# Substitutions in a minibinder against a DUF934 domain-containing protein

The target was a DUF934 domain-containing protein from a Gammaproteobacteria bacterium: MSTLIKDNKLTEDPFTRIGVDDAIPAQGAVLVPLATWQDHREKLLRRGEPVGVWLKSDEHPEIIAGDVNHLQLIALEFPTFRDGRGYSYARLVRERYGFEGELRAVGDVLLEQLHYMGRVGFNAFEVDSEDALAELEIAARDFSVWYQPSADGRASSAQLRTELKRHG

The starting design was a 75-residue minibinder: SMAEAKQLLRQLQALKKEAAKLNPKLEMYVNLAIILTQALIKSNDSPGKFEDKYRRLRTVYDNLKRAADKMKAAQ

A model of the two together, with the target as the first chain:
């Protein structure tokens, strides 16, 4: 189950996500794939309802740079937590294209990355609640240990969380 | 139980206020625990899943509280 965190709060997602083969709703906030935005831009705008665009990691935001003032949401997909392209895209979207709406990180998003994602321009994060809970359990345990006098053990909290997420 | 989860939420909210005065990273983890506890309260999880998540979040609270107490003692 995914959980939306926006501006540091649990948030109900008002956007209906549709795929490339789905009909565009006549009403309501909609989050569409890039191809749907490119093919149906005028139709989406005529609805007079909030619109967001979902960009895969291989879909560069320059494609929608001229449209950012029409969008309420840009979602940037992380296919793995190790994919760094979304960070560069977020900087471009905020700093070069001037987008002021919701910039959402989606896909494989780790809790330890949220702080840095915020600094590059993300203000919303879609996380899996079970994965997030498992990560938080490790982080909380390790945080309570960091204030001990000894630095025993080489495996860091981040390394353990990464391995648990991959293996288990 | 739902009542215990709501109590945990109140405890986490109180801890967030303490953490804000102690350490930004601690405050961030407490805030995430609040968010996940709120999600648990709103969930349609089976009683077994609910109790498992509650117990795990209770342990998270205990660890974050312990860290906060150590920080206060060091000040």
């Amino acid at each position: 189950m995914s959980t939306l965190i926006k501006d540091n709060k649990l948030t109900e997602d008002p956007f209906t996500r549709i795929g490339v083969d789905d009909a565009i709703p006549a009403q309501g906030a909609v989050l569409v794939p890039l191809a749907t935005w490119q093919d149906h831009r005028e139709k989406l705008l005529r609805r007079g309802e909030p619109v967001g665009v979902w960009l895969k990691s291989d879909e560069h935001p320059e494609i929608i740079a001229g449209d950012v003032n029409h969008l309420q949401l840009i979602a940037l997909e992380f296919p793995t937590f190790r994919d760094g392209r979304g960070y560069s895209y977020a900087r471009l979207v905020r700093e070069r294209y001037g987008f002021e709406g919701e910039l959402r990180a989606v896909g494989d998003v780790l809790l330890e990355q949220l702080h840095y994602m915020g600094r590059v321009g993300f203000n919303a994060f879609e996380v899996d609640s079970e994965d997030a809970l498992a990560e938080l359990e490790i982080a909380a345990r390790d945080f309570s240990v960091w204030y001990q006098p000894s630095a025993d053990g080489r495996a860091s909290s981040a390394q353990l969380r990464t391995e648990l997420k991959r293996h288990g | 139980s739902m009542a215990e989860a709501k109590q945990l939420l109140r405890q986490l909210q109180a801890l967030k206020k303490e953490a804000a005065k102690l350490n930004p990273k601690l405050e961030m983890y407490v805030n995430l625990a609040i968010i996940l506890t709120q999600a648990l309260i709103k969930s349609n999880d089976s009683p077994g899943k609910f109790e498992d998540k509650y117990r795990r979040l209770r342990t998270v609270y205990d660890n974050l509280k312990r860290a906060a107490d150590k920080m206060k003692a060091a000040q």

The binder laid its second and third helices across a largely helical site. Target L133, L136, A139, A140 and F143 formed a hydrophobic stretch, bordered by the acidic E130 and E137. Binder helix 2 also reached target L111 and the N-terminal segment from I5 to E12.

All structures and effects on binding here are a prediction model's presumably reasonable guesses, and none was measured. Each mutant was made from, and compared with, the best design up to that point, called the working design.

## A33Y

Binder A33, on helix 2, only grazed target L136. The A33Y variant was predicted to bind much less strongly. The tyrosine lay against target L136 and hydrogen-bonded to the backbone of L136 and E137, and binder K53 gained a salt bridge to target E130. However, binder K42, V60 and N63 lost contact with target E12, L136 and R141, respectively. Making room for the ring probably disturbed the fit elsewhere.

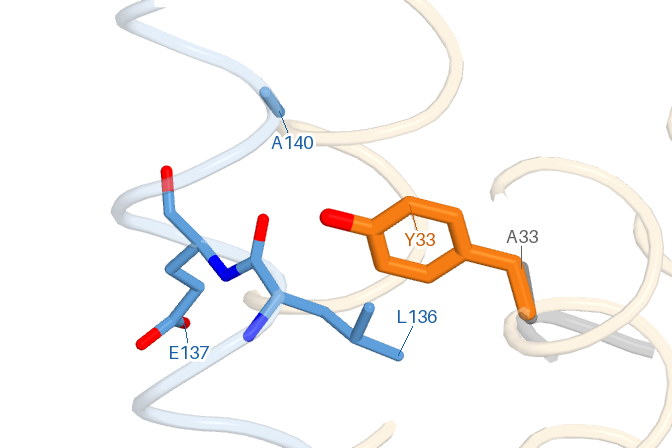
A33Y, with the old side chain in gray, the new one in orange, and target L136, E137 and A140 in blue. Here and below, any dashes link polar atoms that lie close in one sampled model; the discussion ignores those that don't recur across predictions.

## K70R

Near the end of helix 3, binder K70 hydrogen-bonded to the backbone of target S144 and leaned on Y147. With K70R, binding was expected to stay about level, so lysine was retained. The arginine gave up both contacts and touched target Q148 instead, apparently an even trade at the edge of the site.

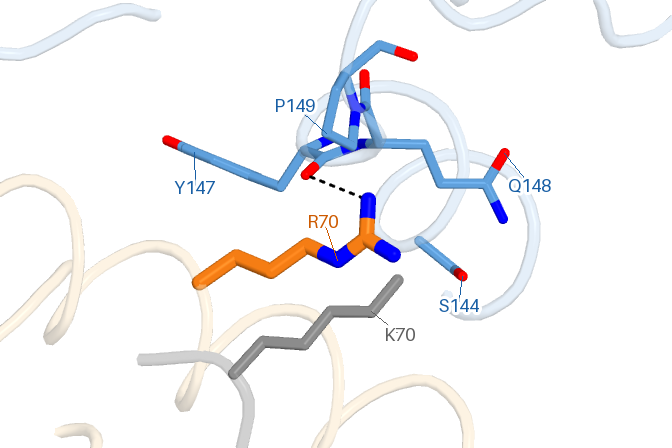
K70R beside target S144, Y147, Q148 and P149.

## A33R

The small binder A33, in marginal contact with target L136, was next changed to arginine. Introducing A33R sharply decreased the predicted affinity. The mutant could not be placed reliably on the target, so its contacts could not be read. Together with the tyrosine result, this suggested that there was little room for a large side chain here.

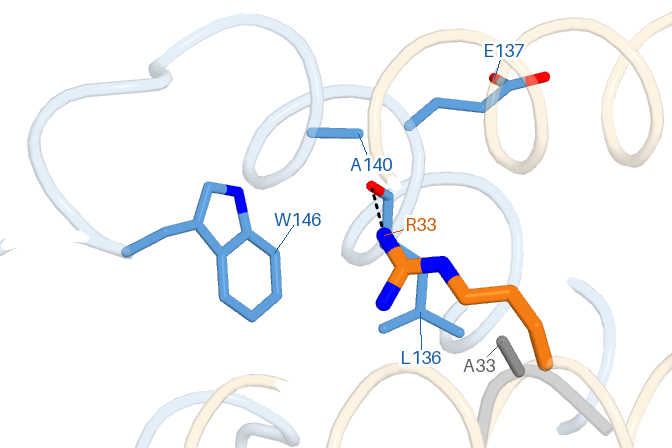
A33R with target L136, E137, A140 and W146.

## K25I

Binder K25, early in helix 2, rested against target F143. Modelled affinity for K25I was compromised. Isoleucine kept that contact and added target H115, while binder M28 reached target L114. The salt bridges from binder K42 to target E12 and binder R56 to target E130 disappeared, however, and these distant losses may have outweighed the local gain.

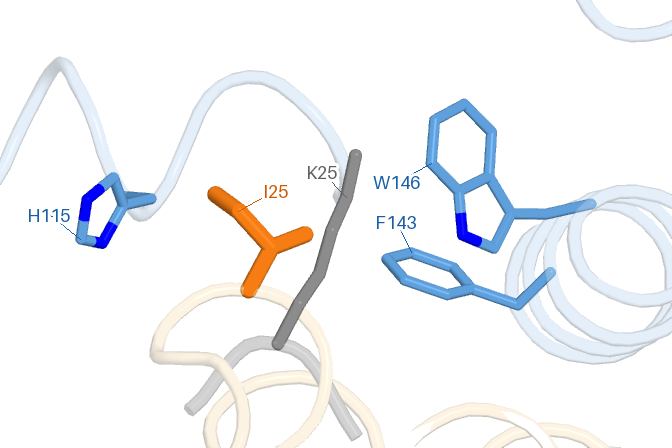
K25I near target H115, F143 and W146.

## K25W

Tryptophan then replaced the same binder lysine beside target F143. The K25W variant was computed to bind far less strongly. The indole touched target H115 and F143, but the same salt bridges broke as with isoleucine, and so did the hydrogen bond from binder N31 to target N8. The bulky ring plausibly shifted the seating of helix 2.

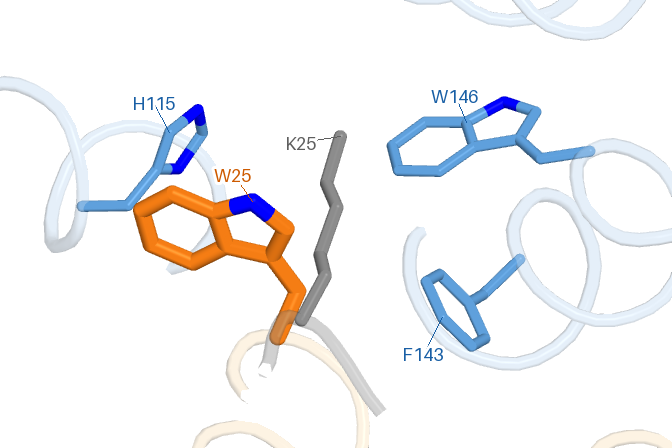
K25W alongside target H115, F143 and W146.

## I35V

Binder I35, on helix 2, nestled among target I5, K9 and L10. Once it was shortened to valine, binding was expected to decrease relative to the working design. Valine still met target I5 and L10 but no longer K9, suggesting that isoleucine's extra carbon helped fill this patch.

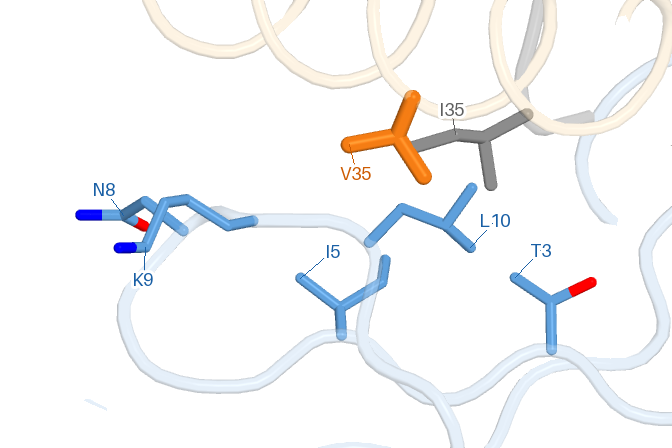
I35V among target T3, I5, N8, K9 and L10.

## L26V

Binder L26 was another helix 2 neighbour of target F143. Introducing L26V lowered the predicted affinity. Valine still touched F143, but binder Y29 lost that ring, and binder I35 and K42 parted from target K9 and E12. A shorter, β-branched residue is less suited to a helix and may have altered how this one lay on the target.

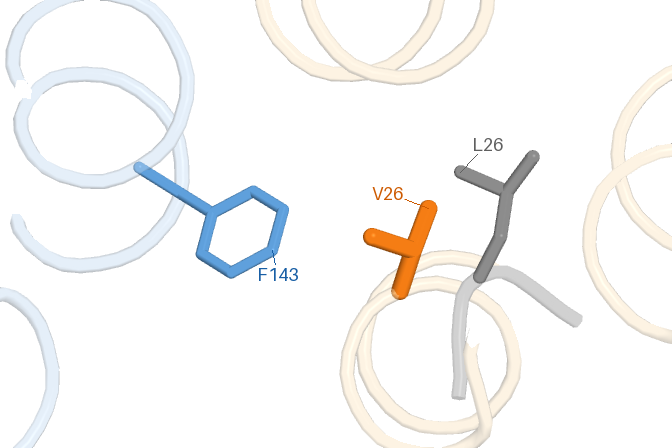
L26V next to target F143.

## K25N

This substitution put a short, neutral amide where binder K25 lay against target F143. Computed affinity for K25N was reduced. Asparagine scarcely reached the ring, and binder I35 lost target K9. Lysine's long aliphatic stem probably provided packing that asparagine could not.

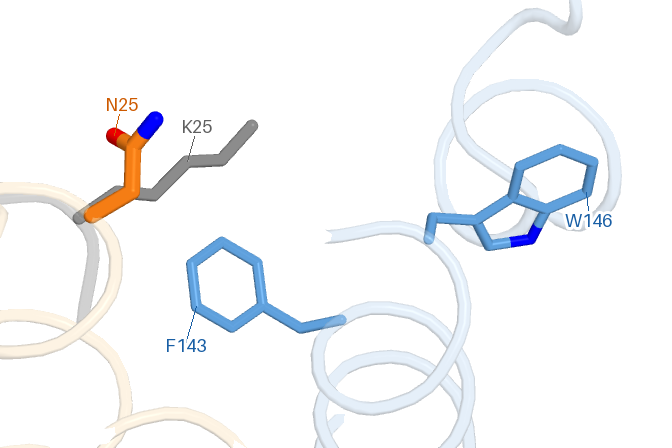
K25N with target F143 and W146.

## K42E

Binder K42, late in helix 2, formed a salt bridge with target E12. The charge-reversed K42E variant was predicted to bind less strongly. Glutamate found no stable partner, and binder N31 lost its hydrogen bond to target N8, although binder I35 and A39 picked up target N8 and L10. Repulsion from target E12 was a likely cause.

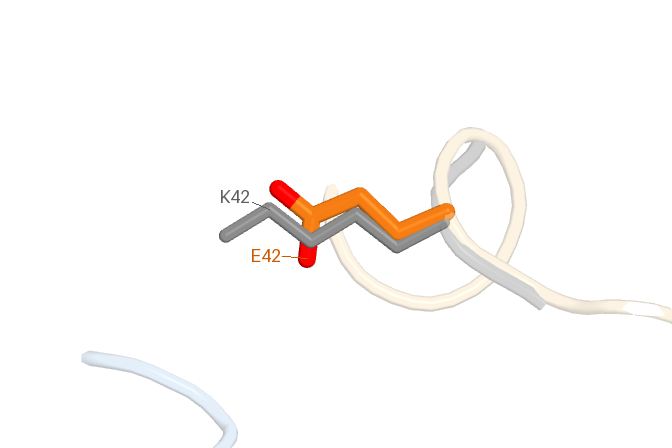
K42E, with the old binder laid onto the new pose and no target residue close enough to draw.

## L64F

On helix 3, binder L64 touched target A140. With phenylalanine there, binding was expected to increase, and L64F became the working design. The ring spread across target L136, A139, A140 and F143, while binder A39 and V60 gained target L10 and A140. The small target alanines probably left space that the ring filled better than leucine. That appeared to outweigh losing the salt bridge from binder K42 to target E12 and the contact of binder N63 with target R141.

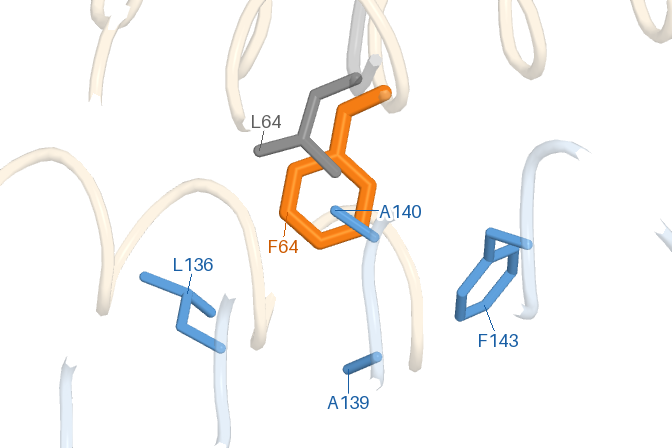
L64F facing target L136, A139, A140 and F143.

## R66E

Binder R66, on helix 3, only brushed target S144. Introducing R66E into the L64F design left its predicted affinity essentially unchanged, and arginine stayed. Glutamate was just as peripheral, so charge at this position seemed to matter little.

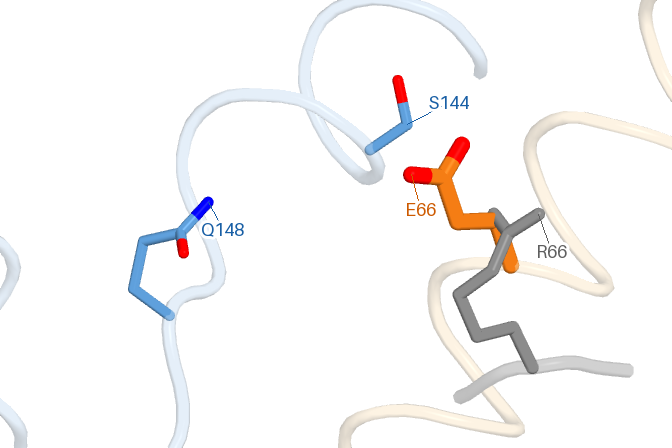
R66E near target S144 and Q148.

## N31V

Binder N31, on helix 2, hydrogen-bonded to the backbone of target N8, in a loop. Modelled affinity for N31V was severely compromised. Valine touched N8 without that bond, and binder A39 lost target L10. A nonpolar side chain cannot satisfy a backbone polar group, which probably accounted for much of the penalty.

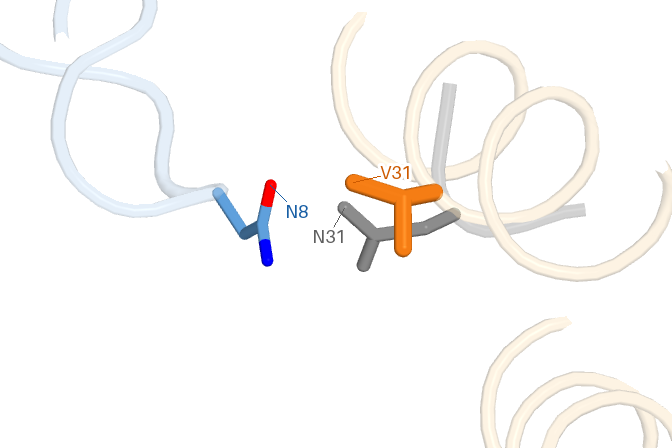
N31V beside target N8.

## L32Y

Binder L32, in the middle of helix 2, contacted target L111. The L32Y variant was predicted to bind more strongly, making L32Y/L64F the working design. Tyrosine kept target L111 and extended to L114 and L136, although binder V60 lost target A140 and binder F64 lost target L136. The longer aromatic side chain probably helped by bridging the leucines of neighbouring target helices.

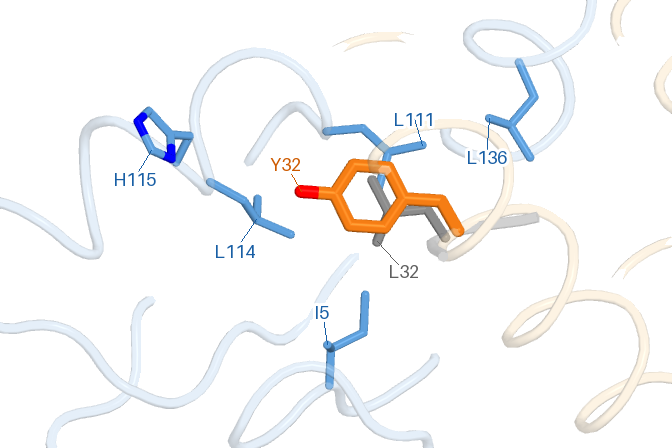
L32Y among target I5, L111, L114, H115 and L136.

## K25F

In the L32Y/L64F design, binder K25 still lay against target F143. With K25F, binding was expected to remain about level, and the substitution was not kept. The phenylalanine met target H115 instead of F143, seemingly exchanging one contact for another of similar worth.

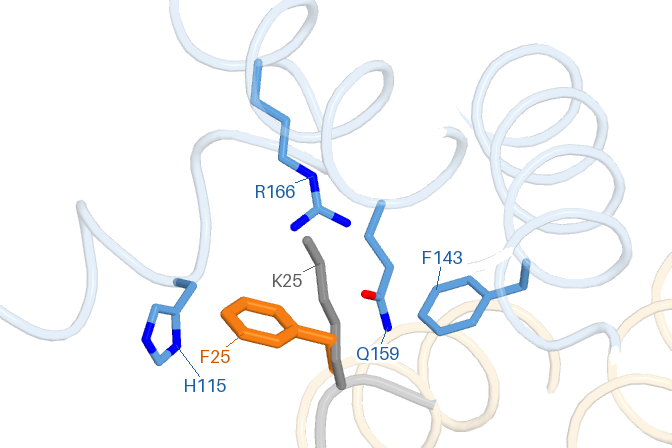
K25F with target H115, F143, Q159 and R166.

## R66I

Binder R66, at the fringe of the interface near target S144, was next replaced with isoleucine. Introducing R66I made no appreciable difference to the computed affinity, and the working design kept its arginine. Isoleucine settled more closely against target S144, while binder F64 lost target A139. As with glutamate, the result suggested that this position contributed little.

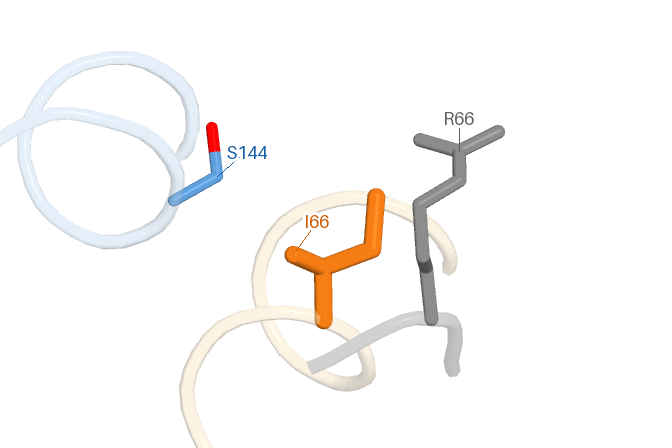
R66I next to target S144.

## K25I in the L32Y/L64F background

Isoleucine again replaced binder K25 beside target F143, now with both aromatic substitutions present. Predicted affinity for K25I was essentially unaltered, and lysine was retained. Isoleucine touched F143 with no losses elsewhere. Its earlier penalty thus seemed to depend on the background, perhaps partly because the binder's K42 salt bridge was no longer there to lose.

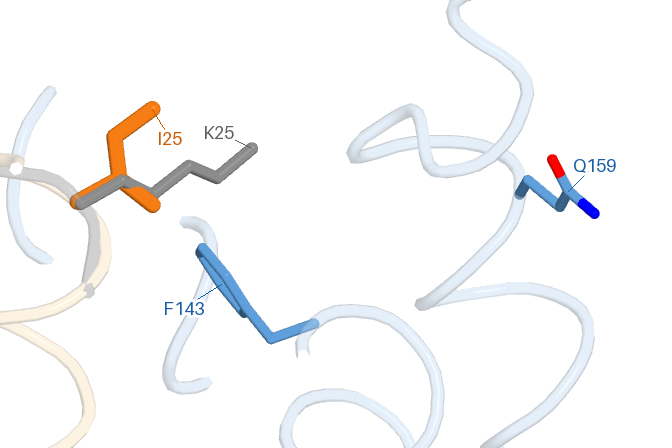
K25I near target F143 and Q159.

## L36V

In the working design, binder L36 on helix 2 sat among target T3, A132, L133 and L136. The L36V variant was predicted to bind about as strongly and was not carried forward. Valine kept only target L136. Binder Y29 and Y32 parted from that leucine and binder A39 from target L10, while binder A33 gained target L136. Binder K42 and K53 also formed salt bridges with target E12 and E130, which may have offset the thinner hydrophobic packing.

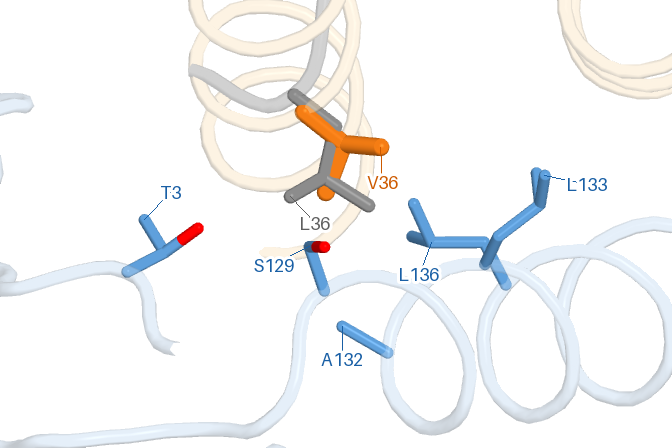
L36V among target T3, S129, A132, L133 and L136.

## L36F

Phenylalanine then replaced the same binder leucine, which touched target T3, A132, L133 and L136. With L36F, binding was expected to stay roughly level with the working design, so leucine remained. The ring held target T3 and A132 but not L133 or L136, and binder V60 regained target A140. The position apparently had room for an aromatic side chain without profiting from the extra bulk.

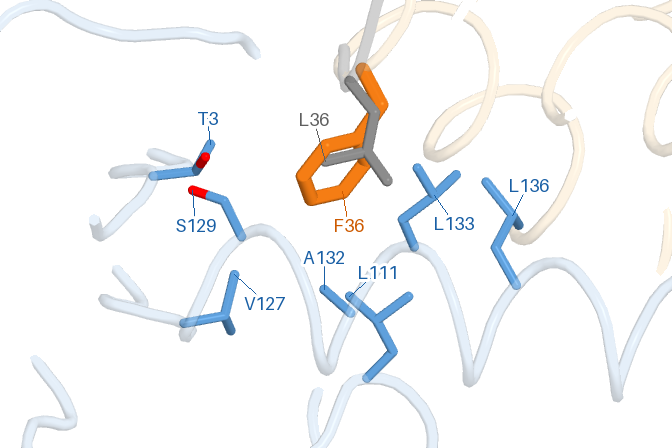
L36F with target T3, L111, V127, S129, A132, L133 and L136.

## The final design and what the target wants

The best design overall was L32Y/L64F, predicted to bind far more strongly than the start, with a confidently modelled interface: SMAEAKQLLRQLQALKKEAAKLNPKLEMYVNYAIILTQALIKSNDSPGKFEDKYRRLRTVYDNFKRAADKMKAAQ

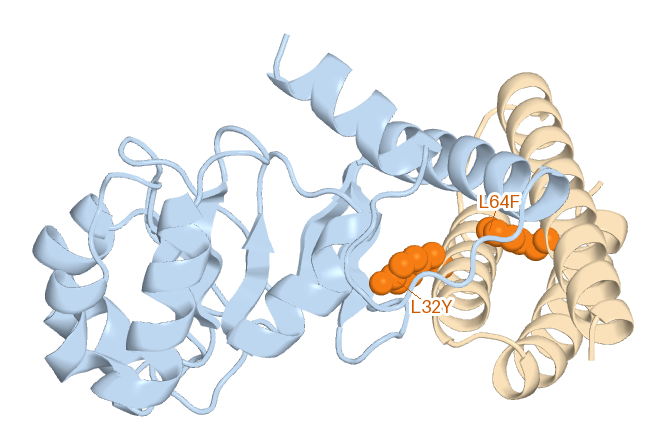
The final complex, with the target in pale blue, the binder in pale orange, and the side chains introduced by L32Y/L64F as orange spheres.

The predictions favoured a binder that covered the target's hydrophobic stretch with well-placed aromatic rings. Phenylalanine at binder position 64 lay over target A139, A140 and F143, and tyrosine at position 32 spanned target L111, L114 and L136. Around them, binder L26 and I35 were both preferred to valine. Binder Y29, L57, V60, A67 and M71 added to this surface, although none was varied.

Among the polar contacts, the models strongly favoured asparagine over valine at binder position 31, probably for its hydrogen bond to the target N8 backbone. Binder R56 paired with target E130 and E137 in the final design but was never substituted. Lysine was preferred to glutamate at position 42, even though its salt bridge to target E12 appeared dispensable.

The predictions argued most firmly against large side chains at binder position 33, tryptophan at 25 and valine at 31. Asparagine at 25 was also disfavoured, whereas isoleucine and phenylalanine were tolerated there in the L32Y/L64F background. Binder positions 36, 66 and 70 accepted the substitutions tried with little predicted effect. Added bulk was favoured only where the target seemed to have hydrophobic space left to fill.